# Designing a minibinder against the 5'-nucleotidase SurE

How does a small protein hold on to a surface where greasy and charged groups lie side by side? This site on the bacterial 5'-nucleotidase SurE combines tyrosine rings, aliphatic side chains and a proline with acidic and basic residues. A binder gains from covering the nonpolar atoms, but pays for any polar group that it removes from water and leaves without a partner.

The target sequence is: MQILLTNDDGVYGDGLYAAWQALLDAGHDVFVCVPDRPRSACSHQITMHKPLRVKQIETPVGIAHASNGTPADCVPLALLQLMKTPPDLVVSGINLGPNLGDDVHYSGTVGGAMEGVLNGFRAVAISLVTHENPLWEGAARFLADFVPKAVALDLPRDTFLNVNVPNLPVESLKGARATSQGSRRYKGDITRHTAPVQGEYYWRGGEVVDRAESDDADVLVIKDGWISVTPLHVDITRRDAIATVASVL

The starting binder, 68 residues long, is: MRVYSEDGKAEGELILFPKHGMAIFPVEKGDEVDFVSFKYSKDLSEDEILDLAIEKFEKKYPDIKFKR

Predicted starting complex, target first:
């Protein structure tokens, strides 16, 4: 199959090469267009303030197209200007770090998949649930096996799949489950500090607080050792509340 | 492994792919990123590979000089 591969970790993220090699080993054709540097927490940001540029770089796995844009810029740039044939699937990842619960709203990894859907393509975002000591094999093998399944699924046009993989050896993964988006918030998200000379300043940070309203929530399934596959959509209309809003107009 | 230009305006990072014996050396300067990539002998140390990366980058982009 023809795959467009992007990410938000940039051209030198280890997860890119784990995905790329696994997709090639499975017999897919892979076109790589990625940011030229990490674009963490860029959400679905697009670049309007400067021209987009692309450089080709030789990597151990093939030629990568590195752009000064975000993953959401890389997707249409590749689709509309660089690729000679359309992809069967847009893949964003494999990200170093989870994109679970509410974090999907800030994720450049998810933003790349959303942009794939907005351009009319089936899309998958995939993340490895760790910040340290990554075990890429489980996620890479799942991705390569999942490609034909993801393409064949009968999904609404506005739907992409958000995949999170526990950081476990392959033999320790329990399999994959269809999941819902849980809640992931941060206790102490913004903190105030005072320096003797510079005055007051603030940091983002905080401690992860996971909550689930059902037992199929992504944040729970991951902790139990399952790969989480969450169908998400880009149409954010709360359709079941339109009548409620209309009732006061 | 990170290195900085003599004027402090550019930052390079050595990235190794030991399985393939290949290195990528991205250099950030403001909004620009430039790269060199090359194969290396597996008997070289990381410091020796970094020296090679700097040499290749400075040959391609002579306006930038790194602290060694």
């Amino acid at each position: 199959m023809q795959i467009l591969l992007t990410n938000d970790d940039g051209v030198y993220g280890d997860g890119l090469y784990a995905a790329w090699q696994a997709l090639l080993d499975a017999g897919h054709d892979v076109f790589v267009c990625v940011p030229d540097r990490p674009r963490s927490a860029c959400s679905h940001q697009i670049t309007m303030h400067k021209p987009l540029r692309v450089k080709q770089i030789e990597t151990p796995v093939g030629i990568a197209h590195a752009s000064n844009g975000t993953p959401a810029d890389c997707v249409p740039l590749a689709l509309l200007q660089l690729m000679k044939t359309p992809p069967d699937l847009v893949v964003s990842g494999i990200n170093l770090g989870p994109n679970l619960g509410d974090d999907v709203h800030y994720s450049g990894t998810v933003g790349g998949a959303m942009e794939g859907v907005l351009n009319g393509f089936r899309a998958v975002a995939i993340s490895l649930v760790t910040h340290e000591n990554p075990l890429w094999e489980g996620a890479a093998r799942f991705l390569a096996d999942f490609v034909p399944k993801a393409v064949a699924l009968d999904l609404p046009r506005d739907t992409f799949l958000n995949v999170n993989v526990p950081n476990l050896p392959v033999e320790s993964l329990k399999g994959a489950r269809a999941t819902s988006q849980g809640s992931r918030r941060y206790k102490g998200d913004i903190t105030r500090h005072t320096a003797p000379v510079q005055g007051e300043y603030y940091w983002r940070g905080g401690e992860v607080v996971d909550r689930a309203e059902s037992d199929d929530a992504d944040v729970l399934v991951i902790k139990d050792g399952w790969i989480s596959v969450t169908p998400l959509h880009v149409d954010i209309t709360r359709r079941d509340a339109i009548a409620t809003v209309a009732s006061v107009l | 492994m990170r290195v900085y230009s003599e004027d402090g305006k550019a930052e390079g990072e050595l990235i190794l792919f030991p399985k393939h014996g290949m290195a990528i050396f991205p250099v950030e300067k403001g909004d620009e990123v430039d790269f060199v990539s090359f194969k290396y002998s597996k008997d070289l140390s990381e410091d020796e590979i970094l020296d090679l990366a700097i040499e290749k980058f400075e040959k391609k982009y002579p306006d930038i000089k790194f602290k060694r």

Nothing here is measured: structures and outcomes alike come from computational prediction.

The binder faces the target mainly with its strands. In the starting model, binder Ile15, Pro26 and Glu28 gather around target Tyr12, while binder Phe17, His20, Met22 and Ile24 cover target Tyr17 and the stretch from Glu58 to Pro60. The binder's fifth strand and the loop before it meet a region that includes target Asp36, Arg37, Lys55 and Ile57. Each variant is made from the best design so far, the incumbent, and compared with it.

## Beside target Tyr12

If E13L goes ahead, the starting design is predicted to be outperformed as a binder of SurE. Glu13, on the binder's second strand, only grazes target Tyr12, whereas leucine settles against it. Binder Val33 loses its packing with target Arg37, but the balance is favorable. A likely reason is that an uncharged side chain is cheaper to place against an aromatic ring than a carboxylate, which holds tightly to water. E13L is carried forward.

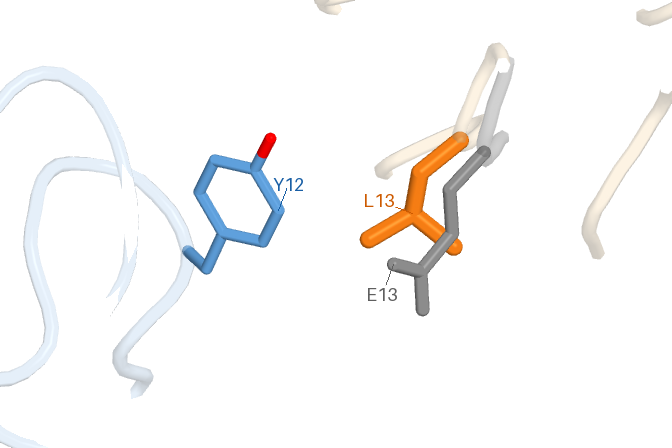
E13L beside target Tyr12, with the old side chain in gray, the new one in orange and the target in blue. These views use one predicted model apiece and draw its polar contacts as dashes; only those that persist from model to model count as bonds in the text.

## The nonpolar patches around target Ile57 and Pro60

The F35Y variant's affinity is estimated to be lower than the incumbent's. Phe35, on the binder's fifth strand, nestles among target Val11, Asp36, Ile57 and Ala66. Tyrosine adds only a hydroxyl, yet the variant cannot be placed reliably on the target. Burying that hydroxyl may carry a cost in this design, although there are no dependable new contacts to support the idea. Phe35 stays.

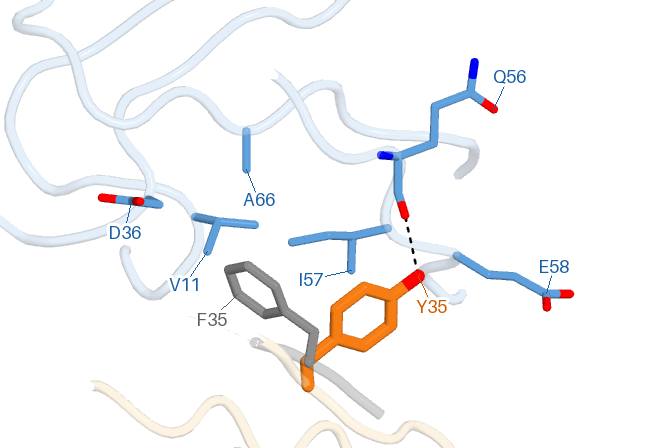
F35Y with target residues including Val11, Asp36, Ile57 and Ala66.

For the binder in complex with SurE, F35M is computed to be an affinity-reducing mutation. Methionine keeps the position nonpolar, but replaces the ring lying against target Val11 and Ile57 with a flexible chain, and no trustworthy arrangement of the complex emerges. This suggests that shape and rigidity matter here as well as hydrophobicity. The mutation is dropped.

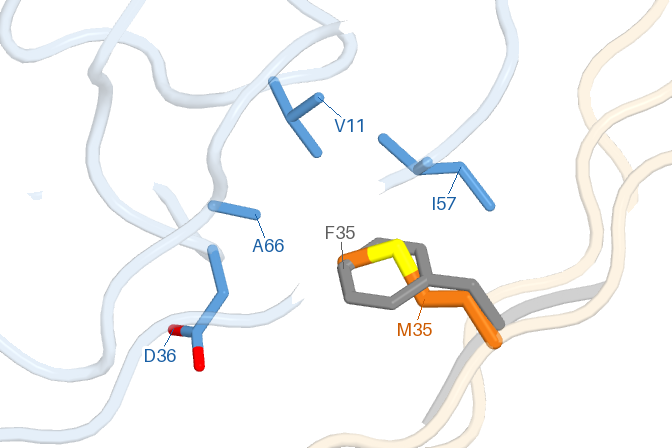
F35M among target Val11, Asp36, Ile57 and Ala66.

Judged against the incumbent, F17L confers greatly diminished predicted binding. Phe17, on the binder's third strand, rests against target Tyr17 and Pro60, and with leucine the binder's placement becomes uncertain. Aromatic rings pair well with both tyrosine and proline, and the smaller, branched leucine probably cannot supply the same broad face. The binder keeps Phe17.

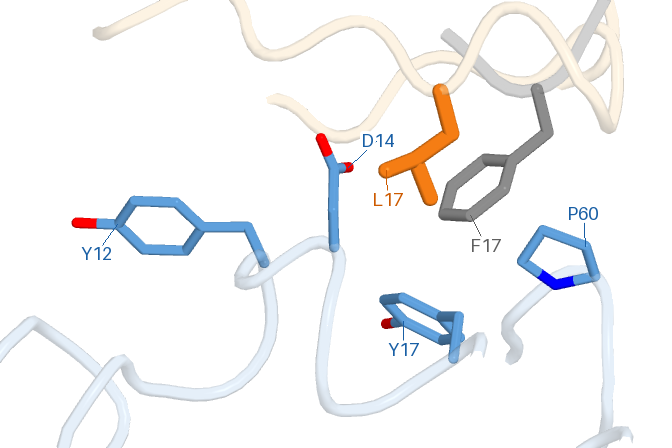
F17L with target Tyr12, Asp14, Tyr17 and Pro60.

If M22F is introduced, the variant is expected to outperform the incumbent. Met22, on the binder's fourth strand, lies along target Glu58, Thr59 and Pro60, and phenylalanine has the same partners. The contacts alone therefore do not explain the gain, but a flat ring may cover that stretch more fully while giving up less freedom of motion. M22F joins E13L in the incumbent.

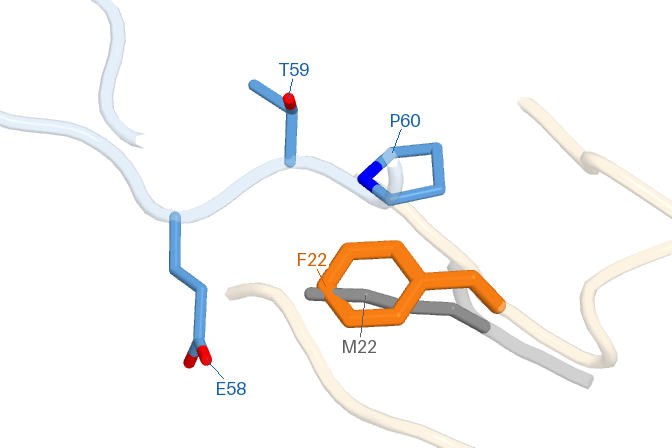
M22F alongside target Glu58, Thr59 and Pro60.

## The polar contacts at target Arg37 and Lys55

The D31Y variant's affinity is estimated to be far below the incumbent's. Asp31, in a binder loop, makes a backbone hydrogen bond to target Arg37, which the tyrosine merely brushes. Nearby, target Lys55 loses its salt bridge with binder Glu32 and its hydrogen bond with the backbone of binder Val33, although it gains packing from binder Asp34.

A side-chain mutation can thus undo backbone contacts. Aspartate often stabilizes turns, so a plausible reading is that the bulky ring reshapes the loop and shifts the start of the next strand. Asp31 is retained.

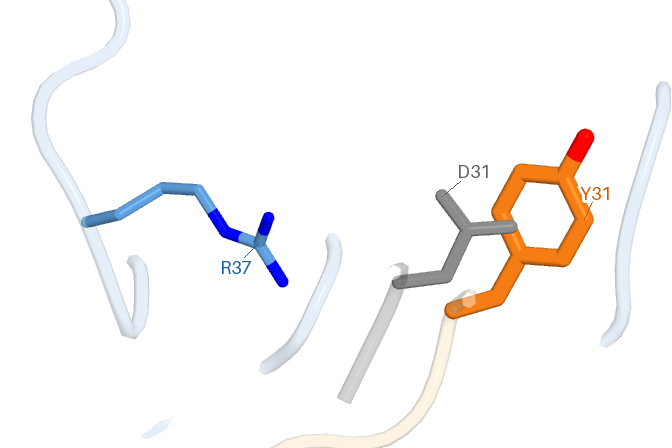
D31Y next to target Arg37.

## The binder's aromatic contacts and their surroundings

Made again in the incumbent that now carries Phe22, F35Y is modelled as a roughly affinity-neutral mutation. Tyr35 keeps the packing with target Val11, Ile57 and Ala66, and its contact with target Asp36 becomes a hydrogen bond to that residue's backbone. The salt bridge from binder Glu32 to target Lys55 disappears. The new bond may just repay the costs of accommodating the hydroxyl, and the earlier loss suggests that this balance can depend on the rest of the binder. Phe35 remains.

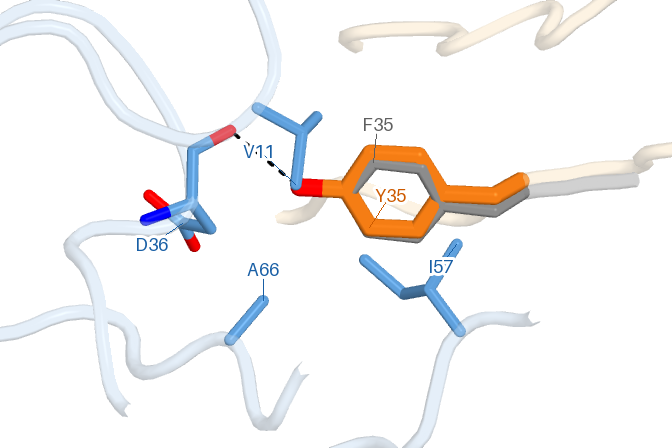
F35Y in the Phe22 background, with target Val11, Asp36, Ile57 and Ala66.

Compared with the incumbent, F17W confers weaker predicted binding. Tryptophan still lies against target Tyr17 and Pro60, but target Tyr12 loses both the packing of binder Leu13 and the hydrogen bond from binder Glu28. At target Lys55, the salt bridge from binder Glu32 goes and packing from binder Asp34 appears. The larger ring may preserve its local contacts by nudging the binder out of position elsewhere. It is not adopted.

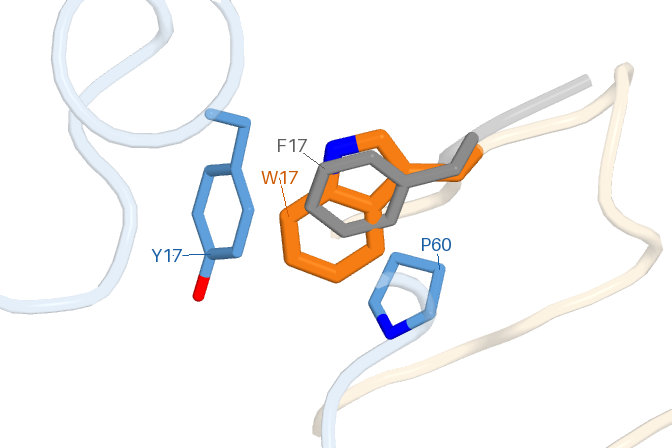
F17W against target Tyr17 and Pro60.

If K39R goes ahead, the incumbent is predicted to be about matched as a binder. Neither lysine nor arginine at this position on the binder's fifth strand makes a lasting contact with the target, and the positive charge is conserved. The salt bridge between binder Glu32 and target Lys55 is lost here too, which hints that it contributes little by itself. Lys39 stays.

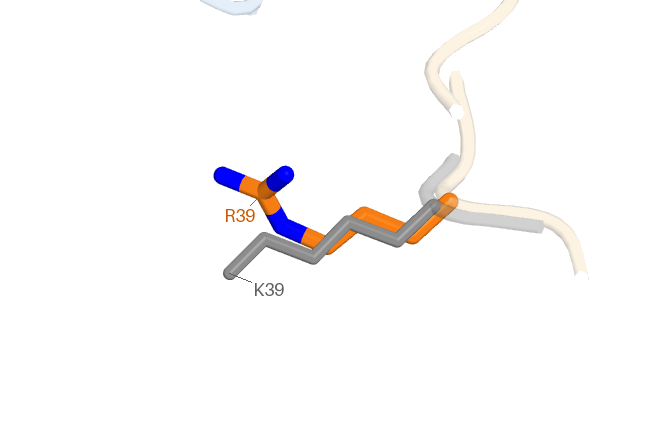
K39R, with no target residue near enough to be drawn.

The F35W variant's estimated affinity is much lower than the incumbent's. Where phenylalanine fits among target Val11, Asp36, Ile57 and Ala66, tryptophan leaves the model without a credible binding position. Its fused rings are probably too bulky for a space that suits a single ring, and the variant is set aside.

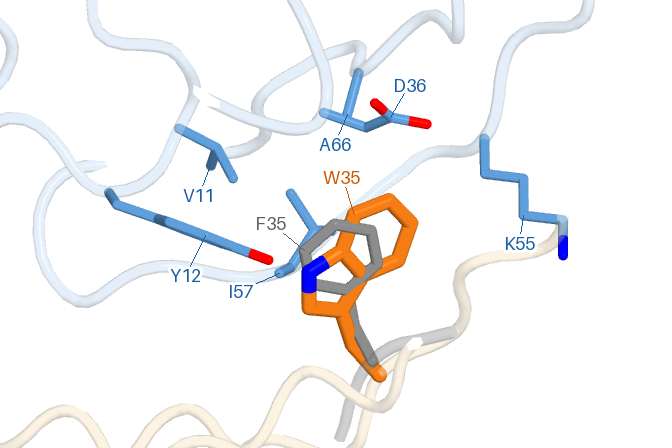
F35W with target Val11, Tyr12, Asp36, Lys55, Ile57 and Ala66.

## Around target Val11 and Tyr12

In the modelled complex, L13Q is an affinity-enhancing mutation. Glutamine rests against target Tyr12 as leucine does, and binder Ile15 now reaches target Val11 as well. Hydrophobicity alone therefore cannot account for the preferences of binder position 13. An inference that fits glutamate, leucine and glutamine is that the position favors an uncharged side chain able to lie on the ring, with an amide perhaps better suited to partial exposure to water. Gln13 replaces Leu13 in the incumbent.

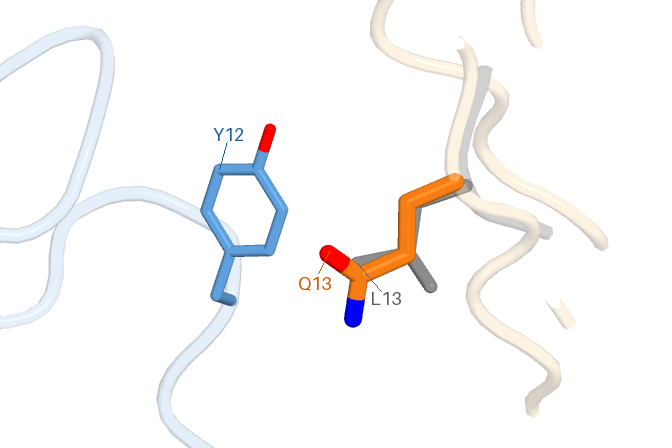
L13Q beside target Tyr12.

Judged against this new incumbent, F35Y confers essentially no change in predicted binding. Tyr35 again forms a hydrogen bond to the backbone of target Asp36 and contacts target Ile57 and Ala66, but lacks phenylalanine's packing with target Val11. An added hydrogen bond need not be a net gain, since both partners give up bonds to water to form it. The incumbent keeps Phe35.

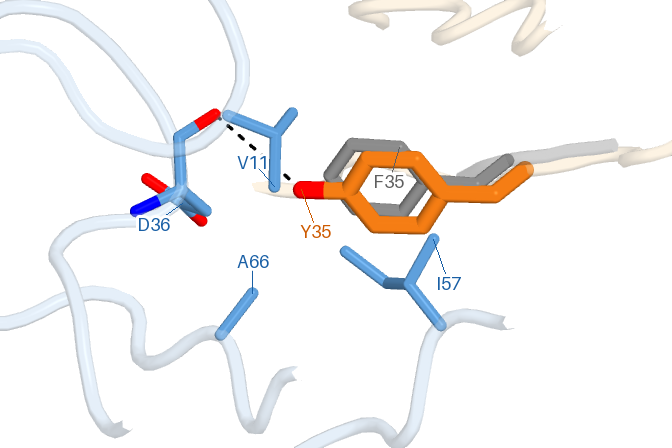
F35Y in the Gln13 background, with target Val11, Asp36, Ile57 and Ala66.

If I15L is made, the incumbent is expected to be surpassed. On the binder's third strand, both isomers touch target Val11 and Tyr12. The differences appear at target Arg37, which gains a backbone hydrogen bond from binder Glu32 and regains packing from binder Val33. Moving the side chain's branch one carbon outward may let the binder seat more closely along this part of the site. I15L is carried forward.

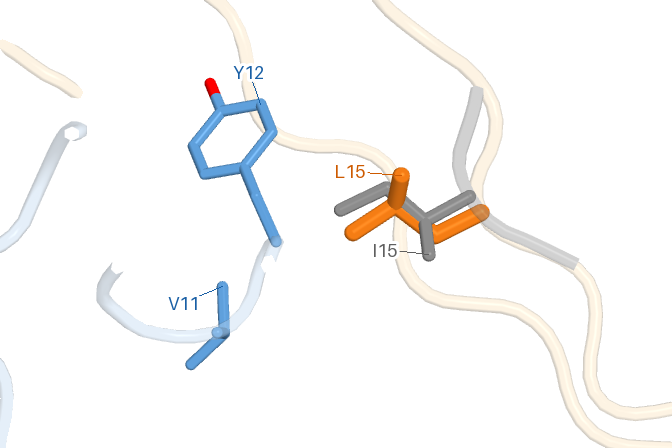
I15L with target Val11 and Tyr12.

## The surface over target Thr59

The F22D variant's affinity is estimated to fall far short of the incumbent's. The ring covering target Glu58, Thr59 and Pro60 gives way to a short carboxylate, and the binder no longer finds a well-defined position. Lost nonpolar contact and repulsion from target Glu58 are both plausible causes, which this mutation cannot separate. Phe22 is kept.

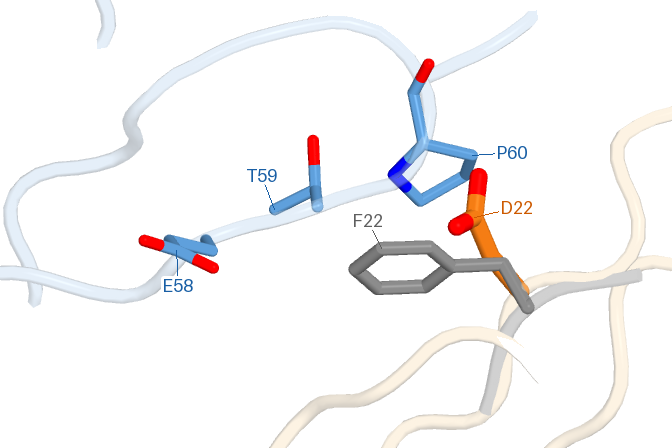
F22D laid onto the earlier design's pose, with target Glu58, Thr59 and Pro60.

For the bound complex, I24S is computed to be a strongly affinity-reducing mutation. Ile24, on the binder's fourth strand, presses against target Thr59, while the serine variant gives no reliable model of the complex. Serine is small, polar and less inclined to form strands, so it may leave a gap at the interface, weaken the binder's sheet, or both. Ile24 stays.

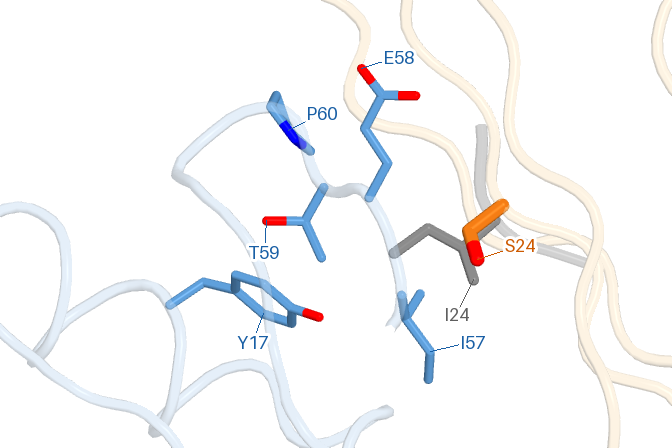
I24S with target Tyr17, Ile57, Glu58, Thr59 and Pro60.

## The whole interface

The best design carries E13Q, reached by way of leucine, together with I15L and M22F. It is predicted to bind far better than the starting design, and its interface is modelled with confidence.

Its sequence is: MRVYSEDGKAEGQLLLFPKHGFAIFPVEKGDEVDFVSFKYSKDLSEDEILDLAIEKFEKKYPDIKFKR

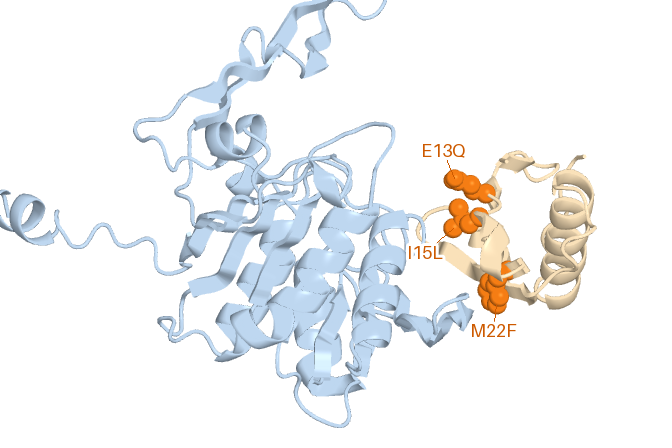
The whole final complex, with the target in pale blue, the binder in pale orange and the changed side chains Gln13, Leu15 and Phe22 as orange spheres.

The predictions favor a binder whose strands present closely fitted nonpolar side chains. Binder Phe17 covers target Tyr17 and Pro60, binder Phe22 and Ile24 cover the stretch around target Thr59, and binder Phe35 sits by target Val11, Ile57 and Ala66. Among the residues tried, phenylalanine is preferred at binder positions 17 and 22, and tyrosine at best equals it at 35. Around target Tyr12, the models favor neutral glutamine at binder position 13 and leucine at 15, alongside the unchanged Pro26 and Glu28.

Binder residues 30 to 34 supply backbone hydrogen bonds and salt bridges in the region of target Arg37 and Lys55, and the predictions favor keeping Asp31 there over a bulky tyrosine. They also argue against tryptophan at binder position 17 or 35, leucine at 17, methionine at 35, a carboxylate at 13 or 22, and serine at 24.